Shaping a nanobody against an Acinetobacter DUF4864 protein

Our target was a DUF4864 domain-containing protein from Acinetobacter, possibly just one domain of the full chain. The site spanned several β-strands, where greasy and charged side chains mingled, together with nearby helices and loops. The binder was a nanobody of 118 residues. Nothing here was measured: every structure was a prediction, and every verdict on binding was inferred from those structures.

The target sequence: MIAASAQQNSKSAILFEALIDRNSEKIMALVEPNVRAAFLQNPDALNHVYGILPNYFLDQAEIVAVAQIDEQSAGEITKIDYAYIYPEEIVLLSVVYQGHEGGDDVVGLWVDVQHSTSS

The starting nanobody: QVQLVESGGGLVRPGGSLRLSCAASGSTYSINAMGWYRQAPGKQRELVARINFVGITKYADSVKGRFTISRDNAKNAVYLQMNSLKPEDTAVYYCNAEGLYPFGGHYWGQGTQVTVSS

The predicted pose of the binder on its target:
């Protein structure tokens, strides 16, 4: 079974806390230059995420999936999917790390929020 | 980079059914949600159905109970089963994929026409 490294899980939690805190400066410091450049080219991307995120941090995440991918343009990457389960919603966080060796260089990020309602 | 290829549109009578398909290719690891939007003449493009990587769906109120979105993760494909079609469902339907890199990006297909008419 592929597993996330302790280093990766720790960084993902720090990144999630920075997102919950709406701390753009800290988020920028936690990601690699290509992700940072994408945020600078589209500064409203973080504002959208801030508009959907809950207002308090949960320090307990469920790991939904871990995948090691060998992608032509990005090379070796590790994608980790987390779920933070709040009383009325689920926050889904995907973090992509460079390499297959458990490193914590963040090269991808995705956030979604699912409310507890009928589909 | 992600490319989306749609199929399945056409002309159908009211009460009929159509199944739309969309296949993603390229850097598909970056796709965490896929869906369908539609645009009728003179109207804004609107969400019809969306499914994320864990299988959670969202539907427009106007299609709930009639349309079903599904995803085949192995094929990086999304499908929209449209039943009990009404004239107000007439629109161009666009496949959409939400990319994880760069943050918040969307990829769009070229659209497929669905016409519901007697």

Residues are numbered sequentially along each chain, without an antibody numbering scheme. At the outset, the nanobody's CDR1 loop met the target around E71 and K79. CDR2 lay across the strands from D81 to Q114, and CDR3 touched both strands and helices, with its F103 against the target's F39, A45, L46, V49 and L109. In each round a script made swaps in the current lead, the best design up to then, and the variant was compared with that lead.

Round one tried Y59F, and predicted affinity stayed about level. The swap removed a hydroxyl from a CDR2 side chain. Neither ring made steady contact with the target, so there was probably little to gain or lose. The starting design remained the current lead.

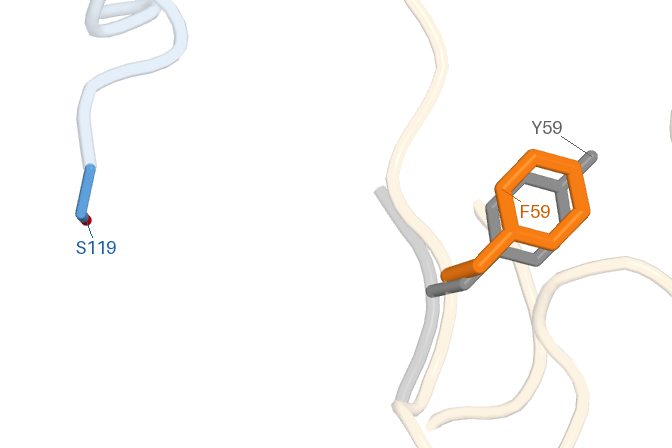
Y59F is shown with the target's S119, with the old side chain in gray, the new one in orange and the target's residues in blue. These views use one predicted model apiece and draw its polar contacts as dashes; a bond that most other predictions lack is treated as absent in the text.

In round two, Y29M+L100P gave a better predicted binder and became the current lead. In CDR1, tyrosine had rested on the target's I69, E71 and I77, while methionine kept only I69. In CDR3, proline held on to leucine's contacts with the target's K79, V96 and W110, but gave up L109. Elsewhere, the binder's F53 reached the target's V64, and its Y101 settled against the target's A38, hydrogen bonding to the backbone there. The loops may have seated better, though this round alone could not say which swap was responsible.

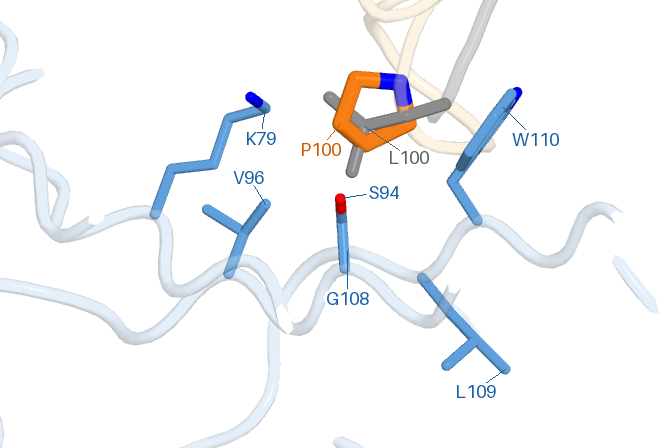
L100P is shown with the target's K79, V96, L109 and W110.

Round three, N52I, ranked about the same and was not kept. This CDR2 asparagine had formed a hydrogen bond to the target's D112. Isoleucine could not, and leaned on the target's L92 and Q114 instead, while the binder's Y101 picked up the target's A45. It looked like an even trade of a polar bond for nonpolar contact.

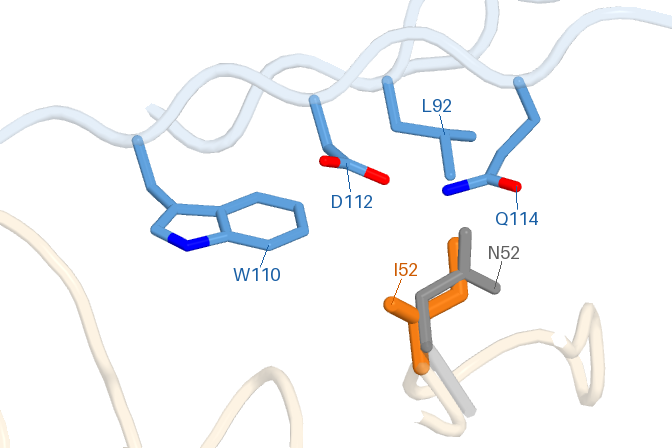
N52I is shown with the target's L92, D112 and Q114.

With F53W in round four, predicted affinity fell, and the current lead stood. The CDR2 phenylalanine had lain against the target's V64, D81, L92 and W110, and tryptophan touched the very same residues. The contacts therefore did not explain the drop, although the larger ring may have been a less comfortable fit.

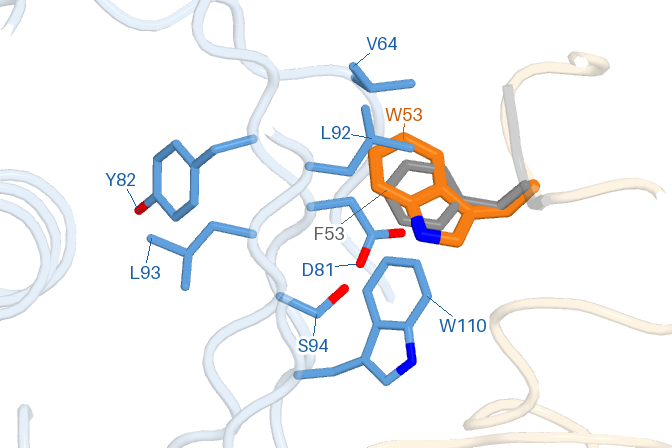
F53W is shown with the target's V64, D81, L92 and W110.

Round five brought N32F, which ranked far lower and was dropped. The CDR1 asparagine had hydrogen bonded to the target's K79 and S94 while resting on W110. With phenylalanine there, the nanobody could not be placed reliably on the target. A bulky ring with no hydrogen bonding groups was presumably a poor substitute for a small amide between polar partners.

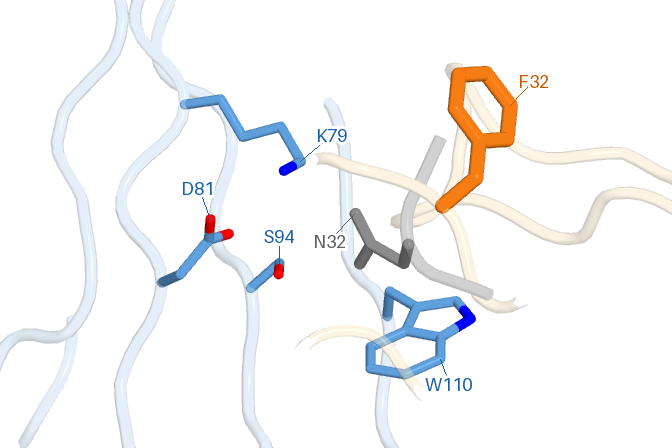
N32F, laid onto the earlier design's pose, is shown with the target's K79, S94 and W110.

F53V, in round six, made a poorer predicted binder and was set aside. Where phenylalanine had spanned the target's V64, D81, L92 and W110, valine held no lasting contact. It was hydrophobic, but apparently too short. Taken with the tryptophan result, this suggested a spot that suited phenylalanine's size and shape.

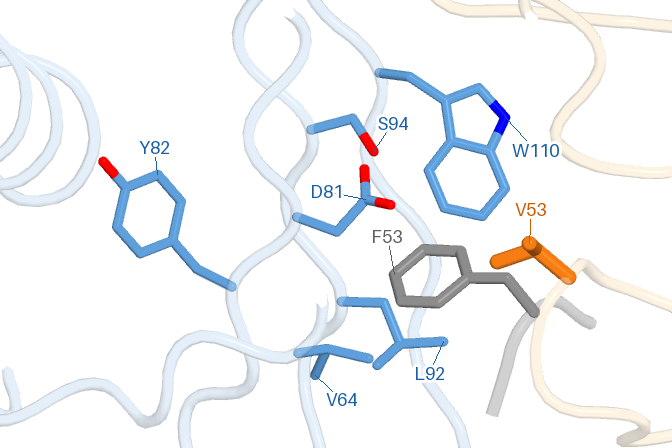
F53V is shown with the target's V64, D81, L92 and W110.

Round seven tested N32R, and predicted affinity fell sharply, leaving the current lead in place. Asparagine's bonds to the target's K79 and S94 gave way to a complex too uncertain to interpret. Arginine can donate hydrogen bonds, but it is much longer and would have brought a positive charge close to that lysine. Polarity alone did not seem to be enough.

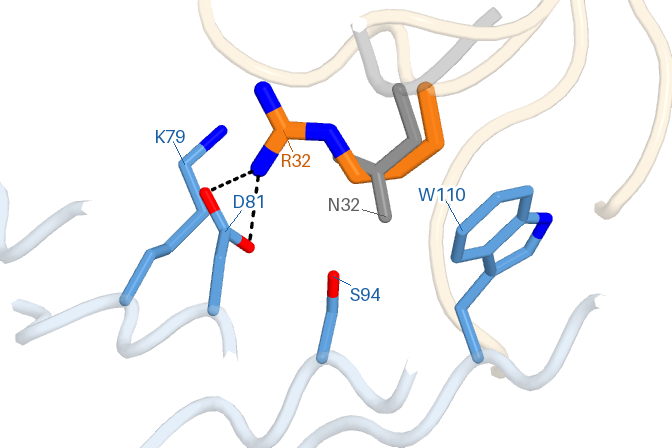
N32R is shown with the target's K79, D81 and S94.

In round eight, N32M ranked lower and was also discarded. Methionine kept none of asparagine's steady contacts with the target's K79, S94 and W110. The change spread to CDR2, where the binder's N52 lost the target's D112 and its F53 lost V64 and D81. The binder's Y101 found the target's N42, A45 and W110, evidently without making up the difference. I read this as a sign that N32 helped position the neighbouring loop too.

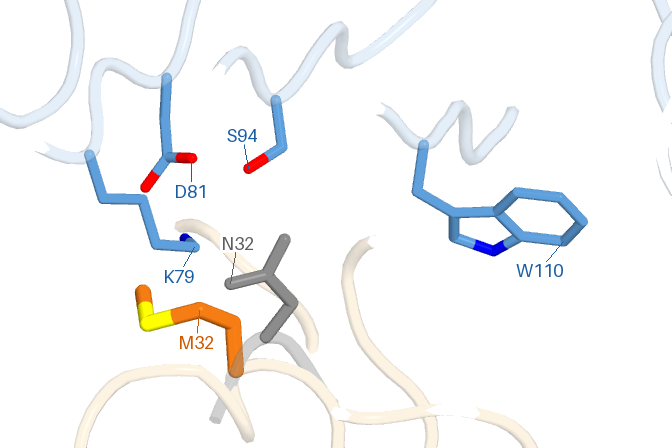
N32M is shown with the target's K79, S94 and W110.

Round nine's swap, S27R, lowered predicted affinity and was not carried forward. The CDR1 serine had made a hydrogen bond to the target's E71. Arginine formed a salt bridge with that glutamate and lay against both it and Q72. The richer contacts did not account for the result. Exposed salt bridges often earn little, and pinning down a long side chain has a cost.

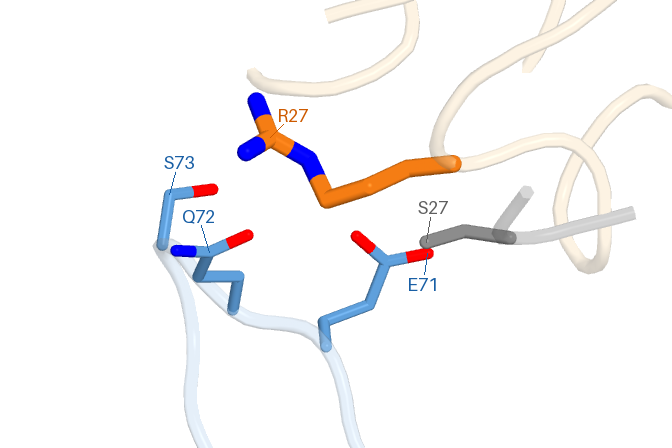
S27R is shown with the target's E71 and Q72.

Round ten was M29Y, and predicted affinity held roughly steady, so methionine stayed. The restored tyrosine again covered the target's I69, E71 and I77, against I69 alone for methionine. In CDR3, P100 gained a backbone hydrogen bond to the target's L109 and F103 gained the target's F39 and A45, while Y101 let go of A38 and F39. Because undoing the swap at 29 made so little difference, the gain in round two most likely came from L100P.

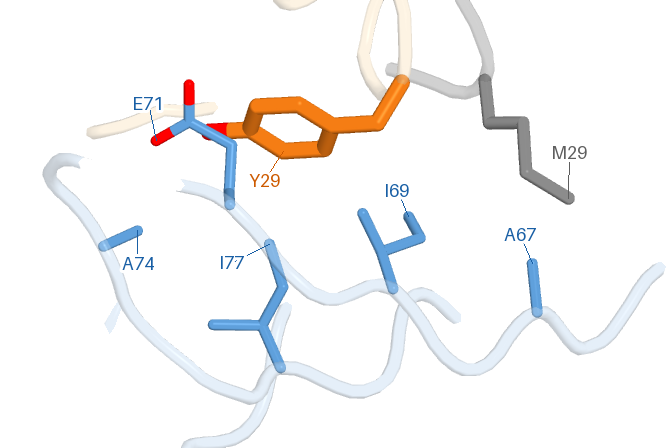
M29Y is shown with the target's I69, E71 and I77.

S27T, in round eleven, produced a poorer predicted binder, and the current lead was unchanged. Threonine preserved serine's hydrogen bond to the target's E71, so the contacts offered no explanation. Both replacements tried here were larger than serine, which hinted that this part of CDR1 preferred a small residue.

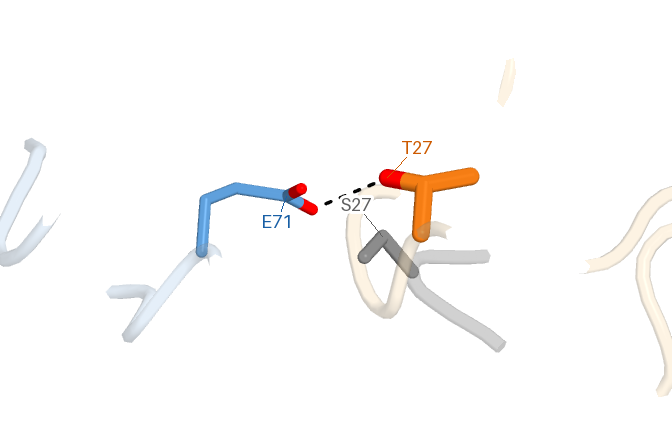
S27T is shown with the target's E71.

Round twelve tried N32Y, which was a far poorer predicted binder and went no further. Tyrosine made no stable contact in place of asparagine's with the target's K79, S94 and W110. The binder's M29, N52 and F53 also came away from the target's I69, D112 and V64, respectively. Its I31 moved onto the target's K79, and its Y101 reached N42 and A45. A hydroxyl at the end of a large ring apparently could not stand in for the compact amide.

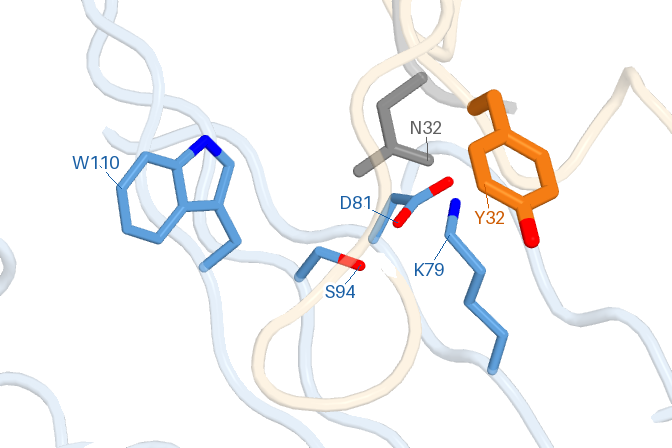
N32Y is shown with the target's K79, S94 and W110.

With I56F in round thirteen, predicted affinity rose, and the variant became the current lead. The CDR2 isoleucine had touched only the target's Q114. Phenylalanine kept that contact and extended to the target's I90, while the binder's Y101 gained the target's A45. The longer, flat side chain probably covered a hydrophobic surface that isoleucine had left open.

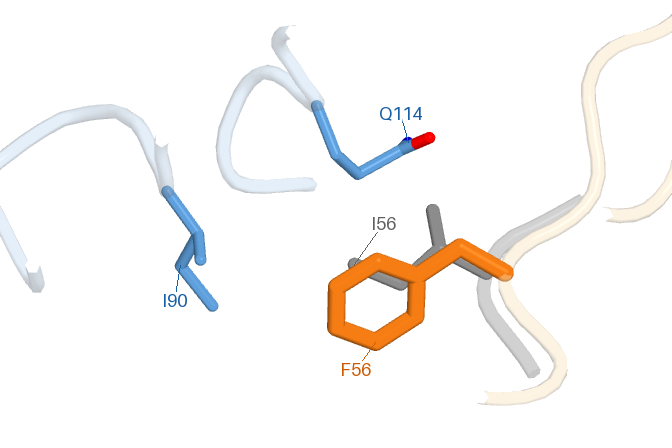
I56F is shown with the target's I90 and Q114.

Round fourteen, G99I, ranked higher and took over as the current lead. Glycine and isoleucine alike only grazed the target's W110, so direct contact did not explain the gain. The changes lay around it. The binder's P100 formed a backbone hydrogen bond with the target's L109, its Y101 left the target's A38 to rest on and hydrogen bond with E71, and its F53 lost the target's V64. A β-branched residue restricts the backbone far more than glycine does, and may have steadied CDR3 in a favorable shape.

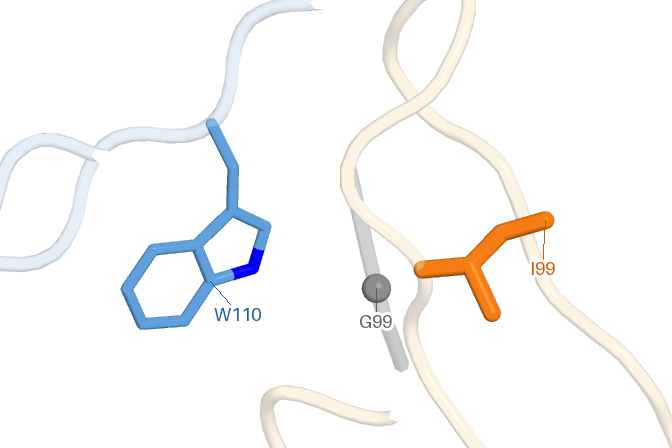
G99I is shown with the target's W110.

In round fifteen, N32V+N52R sent predicted affinity steeply down, and neither swap was kept. The two asparagines had supplied hydrogen bonds to the target's K79 and S94 from CDR1 and to D112 from CDR2. Without them, no trustworthy binding arrangement emerged. The earlier results made position 32 a natural suspect, but neither swap was tested alone, so the blame could not be divided.

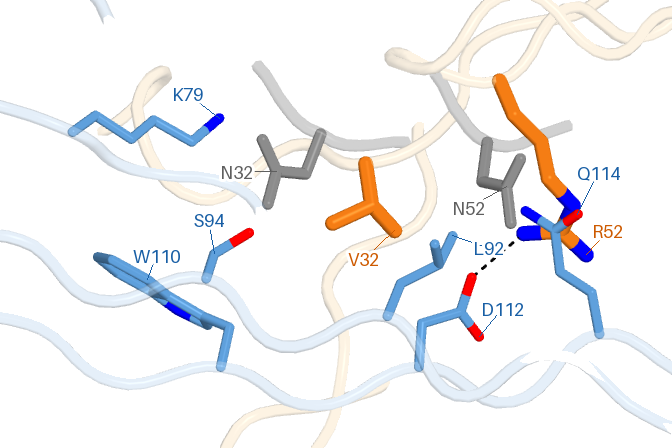
N32V+N52R is shown with the target's K79, S94, W110 and D112.

Round sixteen, P100G, left predicted affinity much as it was, and proline was retained. Glycine gave up the contacts with the target's K79, V96 and W110 but kept the backbone hydrogen bond to L109. The binder's N32 lost its bond to the target's S94, its Y101 moved from the target's E71 to V107, and its F53 regained the target's V64. Proline's ring thus seemed dispensable here. The earlier gain may have owed more to removing leucine's bulk, though the surrounding design had changed since then.

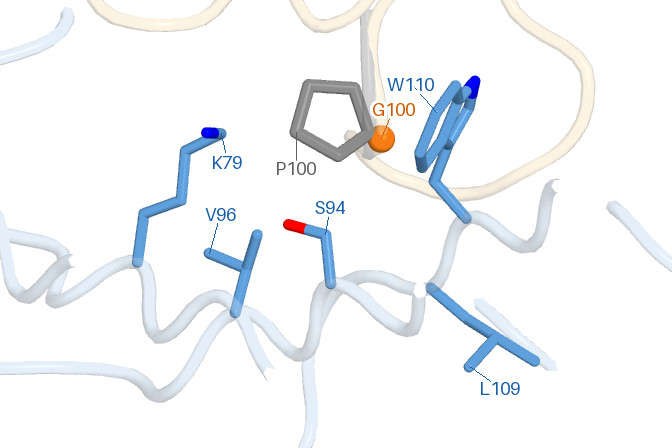
P100G is shown with the target's K79, V96, L109 and W110.

The best design overall was the one from round fourteen, carrying Y29M+I56F+G99I+L100P. It was a far better predicted binder than the start, and its interface was modelled with confidence.

Its sequence: QVQLVESGGGLVRPGGSLRLSCAASGSTMSINAMGWYRQAPGKQRELVARINFVGFTKYADSVKGRFTISRDNAKNAVYLQMNSLKPEDTAVYYCNAEIPYPFGGHYWGQGTQVTVSS

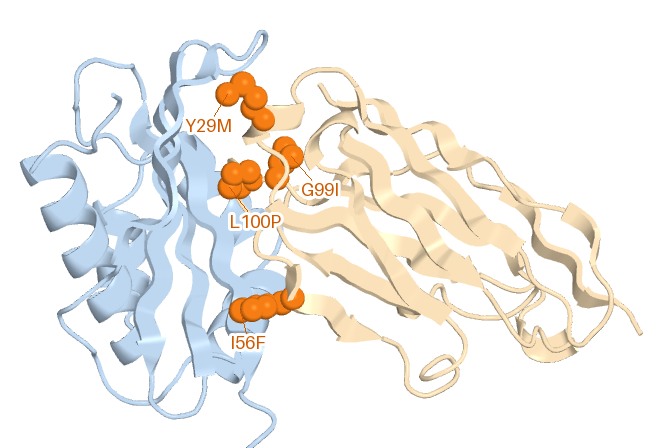
The whole final complex is shown with the target in pale blue, the binder in pale orange and the side chains that differ from the start as orange spheres.

So what did this target want? The predictions favored small polar side chains in CDR1: asparagine at 32, bonding to the target's K79 and S94 beside W110, and serine at 27, facing the target's E71. In CDR2 they favored phenylalanine at 53, on the target's D81, L92 and W110, and again at 56, on I90, L92 and Q114. In CDR3 they favored isoleucine over glycine at 99 and a compact residue at 100, whose backbone paired with the target's L109.

The binder's R50 salt bridge to the target's D112 and its F103 against the target's helices were also part of the final interface, though neither was tested by a swap. Binder positions 29, 52 and 59 tolerated the single alternatives tried. Above all, the predictions argued against replacing N32 with anything larger, and also against enlarging S27 or exchanging F53 for a bigger or smaller side chain.